A tyrosine near the carboxyl end of the target, a tautomerase/MIF protein from Mycena, stood on a helix beside a cluster of loops, and across this surface lay a 90-residue helical minibinder. The structures were all computed, and every change in binding was predicted rather than measured.

Target: MPISNLVTNVEIADVKGFSISLSKACSEAWGLPDKDGSRTSASVVYNESLNFDGNHDPAFLLEFQIINMAQAATPKRDAFAKSLCVFLERELGIPQSRGHILFRVLADNEIAIDGITYETWLSSQSR

Starting binder: SKKLFKEFIREIVEFEKKNPELKEVVRSLKTSVAFHVQYSDNDEFLEEMKKEFQKAAAKVDEDPEKVRKELEEIIEKLAEELEKVAKESN

The binder's first helix lay along the target's W121 to S126, its second ran past that tyrosine, Y118, and its fourth covered the loops around P33 and Q71. Below, names such as Y118 always mean target residues, and positions belong to the binder. Each candidate was built from the reference, the best design up to then.

The first candidate changed K to L at position 6, R to D at 10, A to V at 34 and E to Q at 83. The old residues had grazed Q125, leaned on S126, rested against Y118 and formed a salt bridge with K76, respectively. The prediction was that these substitutions probably left the binder holding the target much less tightly. No reliable pose emerged; crowding at Y118 and the lost charge pair were both possible causes.

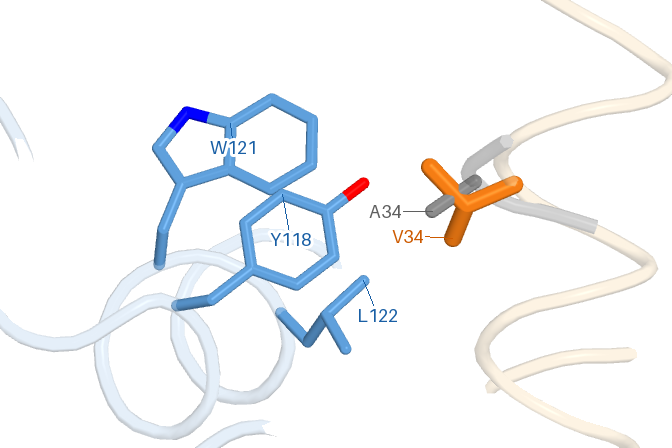
A to V at position 34 beside Y118, W121 and L122, with the old side chain gray, the new one orange and target residues blue. Throughout, dashed lines are the polar contacts of just the one model drawn; the text goes by what most predictions agree on, which may be fewer bonds.

Next came I to F at position 9, which had touched L122 and S126, and E to W at 83, the partner of K76. Per the model, the pair severely impaired recognition. The binder could not be placed confidently, perhaps because one or both rings were too bulky.

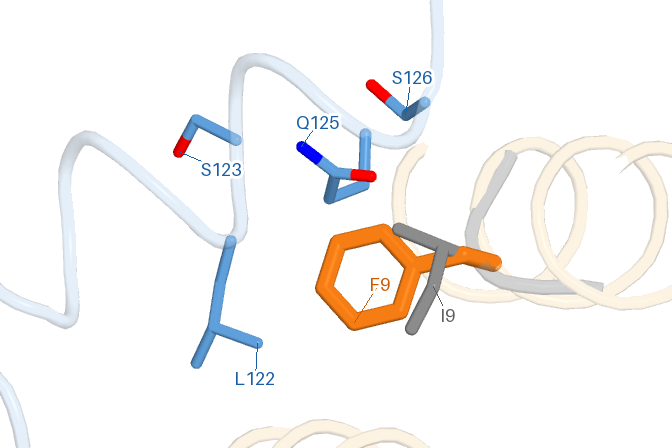
I to F at position 9, with L122, S123, Q125 and S126.

The third candidate combined A to G at position 34, against Y118, with V to I at 85, against P33. With these, the binder appeared in the prediction to bind more tightly, and it became the reference. The backbones at 34 and 35 now hydrogen-bonded to Y118, while the isoleucine stayed on P33. Position 31 gained a hydrogen bond to D108, although 27 and 28 lost their polar links. Removing the methyl may have let the helix approach Y118, but neither substitution was tested alone.

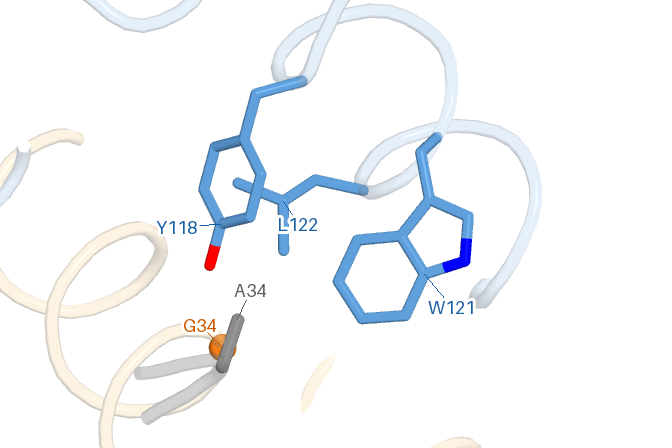
A to G at position 34, with Y118, W121 and L122.

I to K at position 9, S to Q at 28, E to A at 83 and S to L at 89 followed. Position 9 had lain against Q125 and S126, 28 had no lasting contact, 83 paired with K76, and the backbone at 89 bonded to K35. This variant was predicted to be by far the weaker binder. It found no convincing pose, possibly because a hydrophobic contact and a salt bridge were given up together.

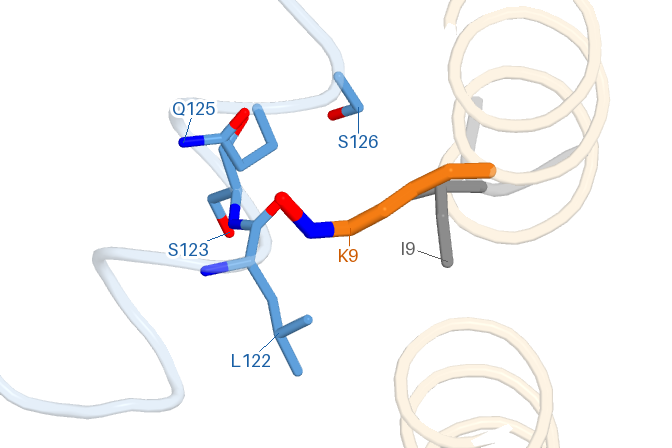
I to K at position 9, with L122, S123, Q125 and S126.

The fifth candidate changed F to W at position 5, on W121 and Q125, and F to T at 35, whose ring had nestled among L32, I66, I67 and N68. Modelled binding was probably weaker for it. Tryptophan kept the same neighbours, but threonine retained only the backbone bond to Y118, and positions 9 and 13 slipped off the target's helix. Threonine seemed too short to replace the ring.

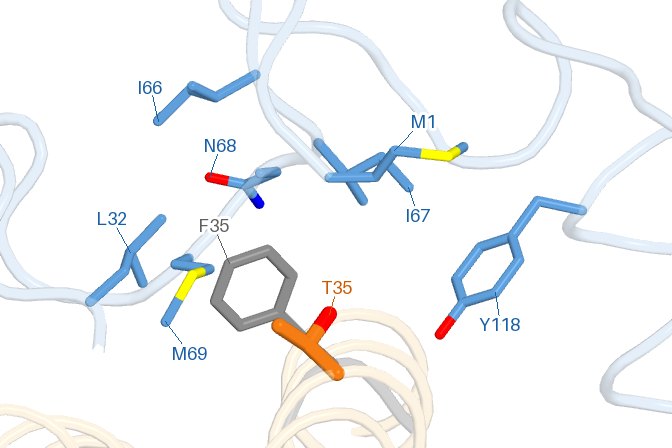
F to T at position 35, with M1, L32, I66 to M69 and Y118.

Another made V to M at position 13, F to V at 35, Y to G at 39 and E to D at 83. These had met, in turn, S126, the hollow by I67, L32 to D34 plus R39, and K76. Per the model, recognition suffered. Methionine shifted to S123 and position 6 reached R127, but valine kept only the backbone bond, glycine barely brushed the loop, and aspartate no longer paired with K76. Shortening those side chains likely cost more than was gained.

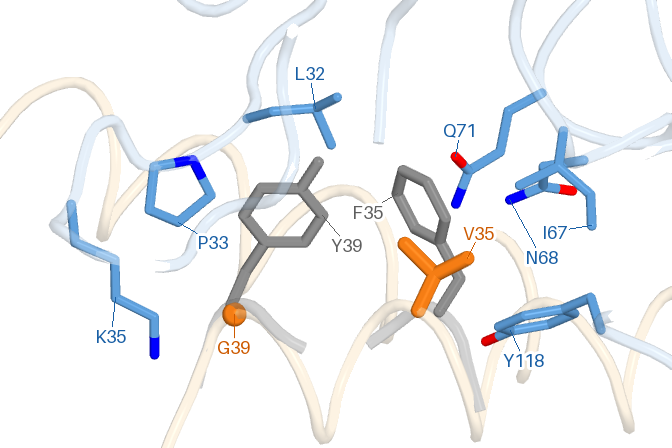
F to V at position 35 and Y to G at 39, with L32, P33, K35, I67 and Y118.

The seventh candidate carried K to E at position 30, T to H at 31, F to E at 35 and E to K at 83. Position 30 had grazed L122, 31 had touched I67 and bonded to D108, 35 had occupied the hollow, and 83 had paired with K76. With these, predicted binding appeared far weaker. No dependable pose remained. Lysine facing K76 could have been repelled and histidine could have crowded I67, though no single cause could be assigned.

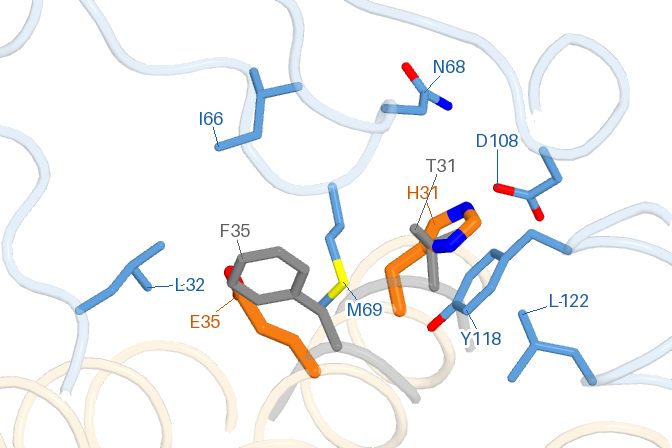
F to E at position 35 and T to H at 31, with L32, I66, N68, M69, D108 and Y118.

Then came G to K at position 34, Y to R at 39, A to L at 79 and L to M at 82, where the old residues had contacted Y118, the P33 loop and R39, Q71, and P33, respectively. Against the reference, this was computed to be much the weaker binder. Its placement was uncertain; lysine may not have fitted beside Y118, and arginine would have brought like charge toward R39.

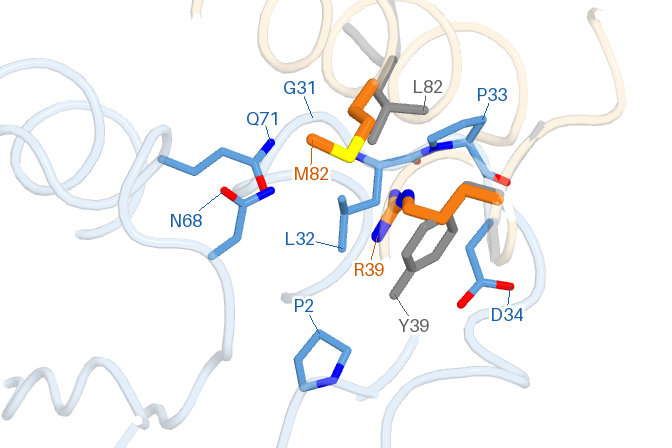
Y to R at position 39 and L to M at 82, overlaid on the reference pose, with G31 to D34, N68 and Q71.

The ninth candidate changed I to T at position 85, on P33, and A to N at 86, against G31, L32 and P33. These probably loosened the predicted binding. Both kept their neighbours, and position 39 gained a hydrogen bond to the M1 backbone, so the contacts did not explain the decline. Polar groups may simply have suited this nonpolar patch poorly.

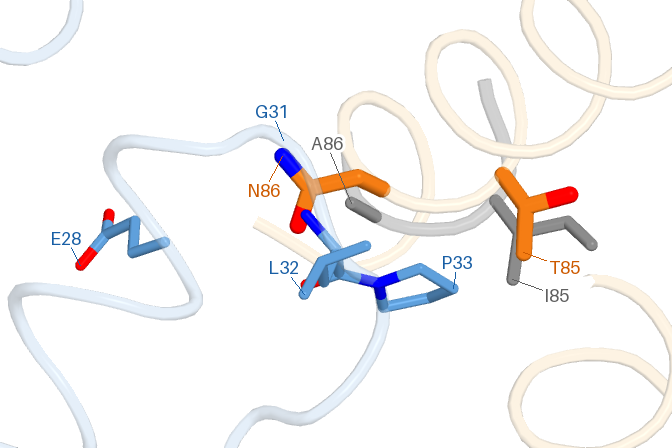
A to N at position 86 and I to T at 85, with E28, G31, L32 and P33.

G to A at position 34, F to Y at 35, L to Y at 82 and E to D at 83 altered the contacts with Y118, the I67 hollow, P33 and K76, respectively. Per the model, recognition was badly impaired. No trustworthy pose was found. The starting binder had accommodated alanine at 34, so the tyrosines or the shortened acid probably contributed.

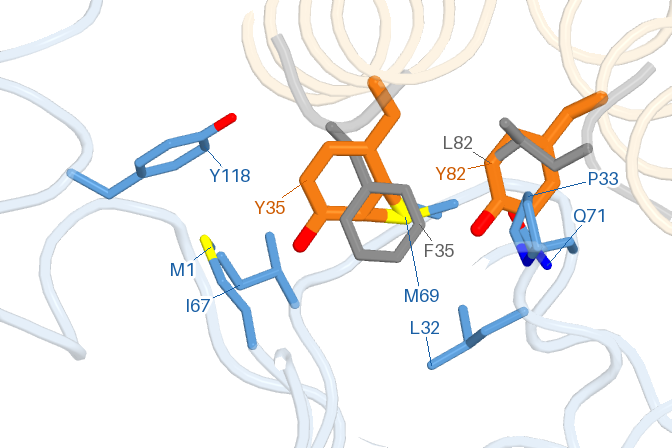
F to Y at position 35 and L to Y at 82, with M1, L32, P33, I67, M69, Q71 and Y118.

The eleventh candidate made R to K at position 10, on S126; K to M at 30, grazing L122; V to A at 37, without a steady partner; and A to F at 79, on Q71. With these, the binder appeared in the model to bind about as tightly, and the reference stayed. Phenylalanine added N68 and position 31 traded packing on D108 for Y118, while 39 lost D34 and 75 lost A70. Gains and losses may have cancelled.

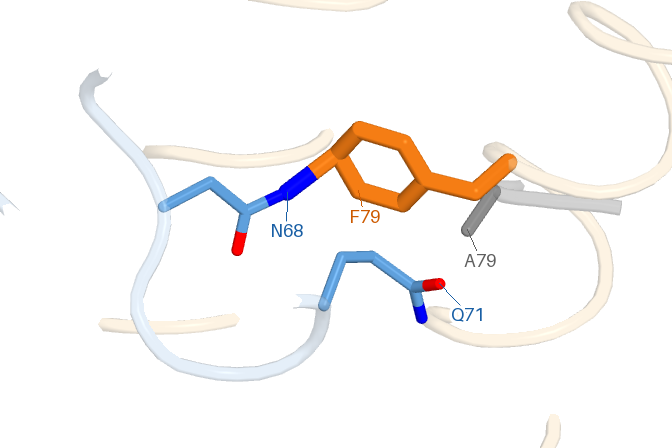
A to F at position 79, with N68 and Q71.

Next were V to D at position 13, K to W at 30, A to L at 86 and S to L at 89, which had lain by S126, L122, G31 to P33, and K35, respectively. The variant was predicted to be a far weaker binder. It had no well-defined pose, perhaps because leucine needed more room than the loop allowed at 86, or aspartate disfavored the contact at 13.

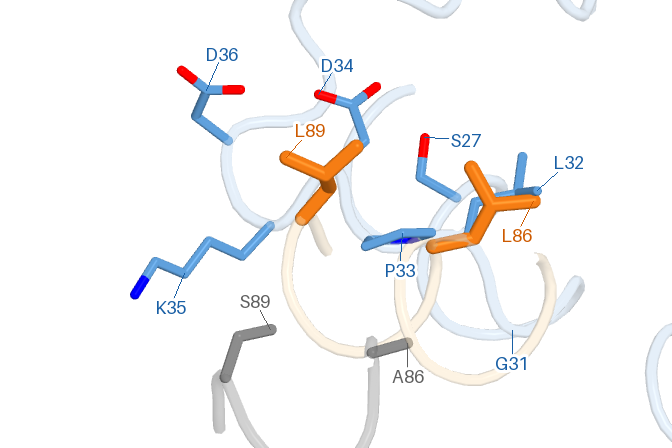
A to L at position 86 and S to L at 89, overlaid on the reference pose, with S27 and G31 to D36.

The thirteenth candidate combined V to F at position 13, S to A at 32, F to E at 35 and V to A at 60. Position 13 had touched S126, 32 had hydrogen-bonded to N68, 35 had sat among L32 and I66 to N68, and 60 had no steady contact. Predicted binding was probably much tighter, and this became the reference. Phenylalanine spread across L122, S123 and S126. Glutamate formed a salt bridge with R39, hydrogen-bonded to Y118 and the M1 backbone, and lay against I67 and M69. Neither alanine held the target, but position 27 regained D108 and N109, and 28 regained N68. The hollow evidently offered polar partners that a ring could not use. Still, the same glutamate had been in the seventh candidate, so its benefit, if any, depended on the accompanying substitutions.

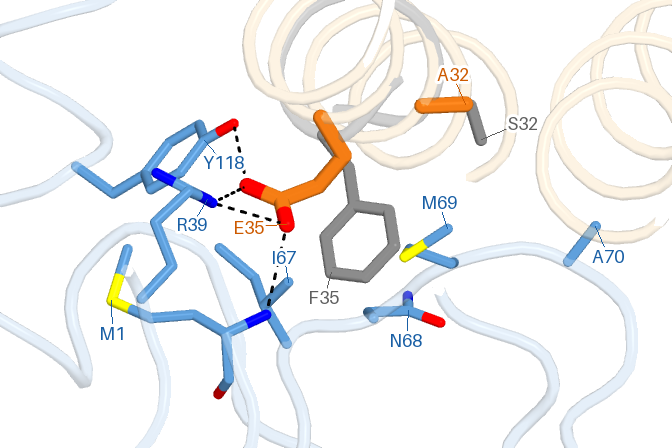
F to E at position 35 and S to A at 32, with M1, R39, I67 to A70 and Y118.

G to A at position 34, Q to L at 38, I to V at 75 and L to K at 82 came next. Position 34 now only skimmed Y118, W121 and L122; 38 bonded to K35 and R39; 75 rested on A70; and 82 brushed G31 to P33 and M69. Per the model, recognition was sharply impaired. Alanine's contacts were unchanged, but leucine lost the hydrogen bonds, valine barely reached A70, and lysine lay on L32 and P33, near K76. Position 35 also lost its bond to M1. Repulsion and lost hydrogen bonds were the likeliest reasons.

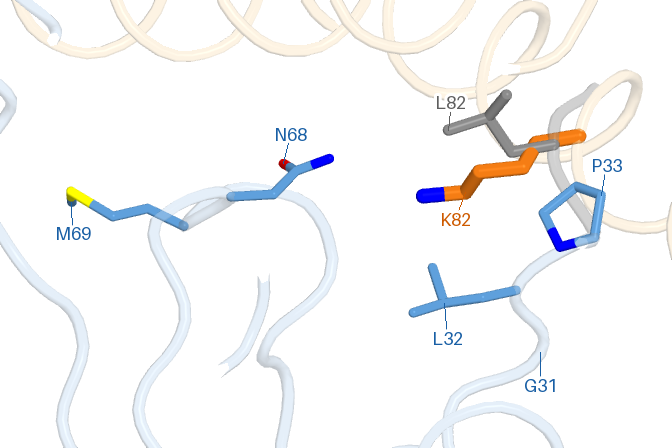
L to K at position 82, with G31, L32, P33, N68 and M69.

The fifteenth candidate changed R to E at position 27, which had salt-bridged D108 and E119 and bonded to N109, and A to L at 86, against L32 and P33. With this pair, computed binding appeared far weaker. No credible pose resulted. An acid facing acidic residues, or a bulky group against the loop, could each have explained it.

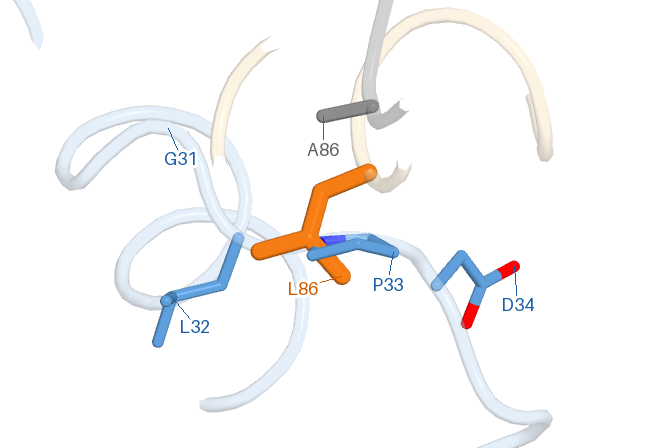
A to L at position 86, overlaid on the reference pose, with G31 to D34.

Another changed K to Q at position 30, G to E at 34, E to Y at 83 and A to V at 86. The first two had skimmed the helix around L122, 83 had met G31 and K76, and 86 had touched L32 and P33. This variant was predicted to be much the weaker binder. Its pose was unresolved, plausibly through crowding at 34 or 86 and loss of the salt bridge.

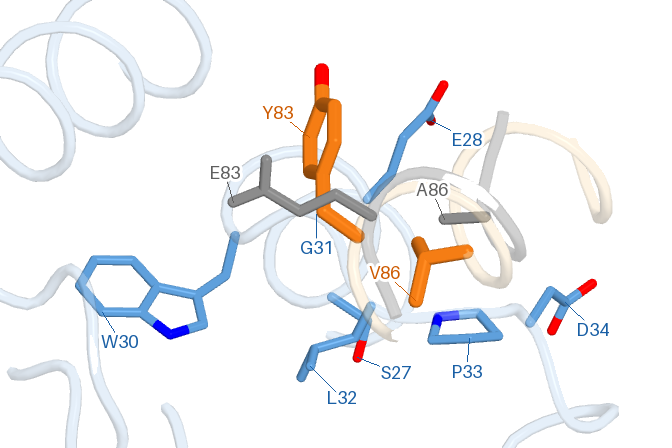
A to V at position 86 and E to Y at 83, overlaid on the reference pose, with S27, E28 and W30 to D34.

The best design was therefore the thirteenth candidate, carrying F at position 13, A at 32, G at 34, E at 35, A at 60 and I at 85. It had a confidently modelled interface and was predicted to bind far better than the start.

Final binder: SKKLFKEFIREIFEFEKKNPELKEVVRSLKTAVGEHVQYSDNDEFLEEMKKEFQKAAAKADEDPEKVRKELEEIIEKLAEELEKIAKESN

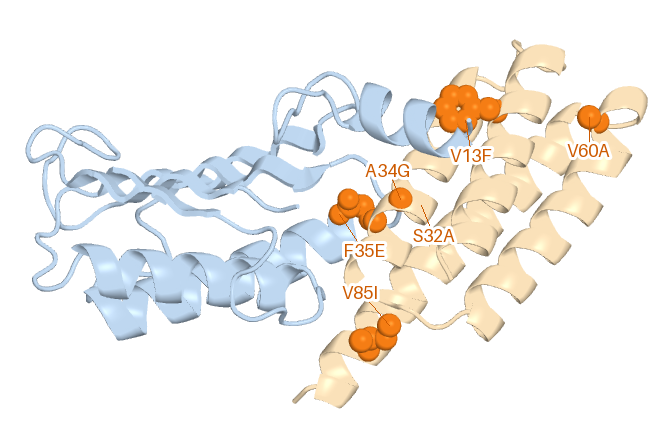
The final complex, with the target pale blue, the binder pale orange and side chains differing from the start as orange spheres.

Although no substitution was tested alone, the predictions favored hydrophobic side chains at positions 5, 9 and 13 along the target's helix, with an aromatic at 13. In the centre they favored arginine at 27 for D108 and E119, glycine at 34 beside Y118, and a glutamate at 35 reaching R39 and M1, supported by glutamine at 38 and tyrosine at 39. Around P33 and K76 they favored glutamate at 83, a nonpolar residue at 85 and alanine at 86. They argued against short side chains at 35, anything large at 34 or 86, an acid at 27, and positive charge near K76.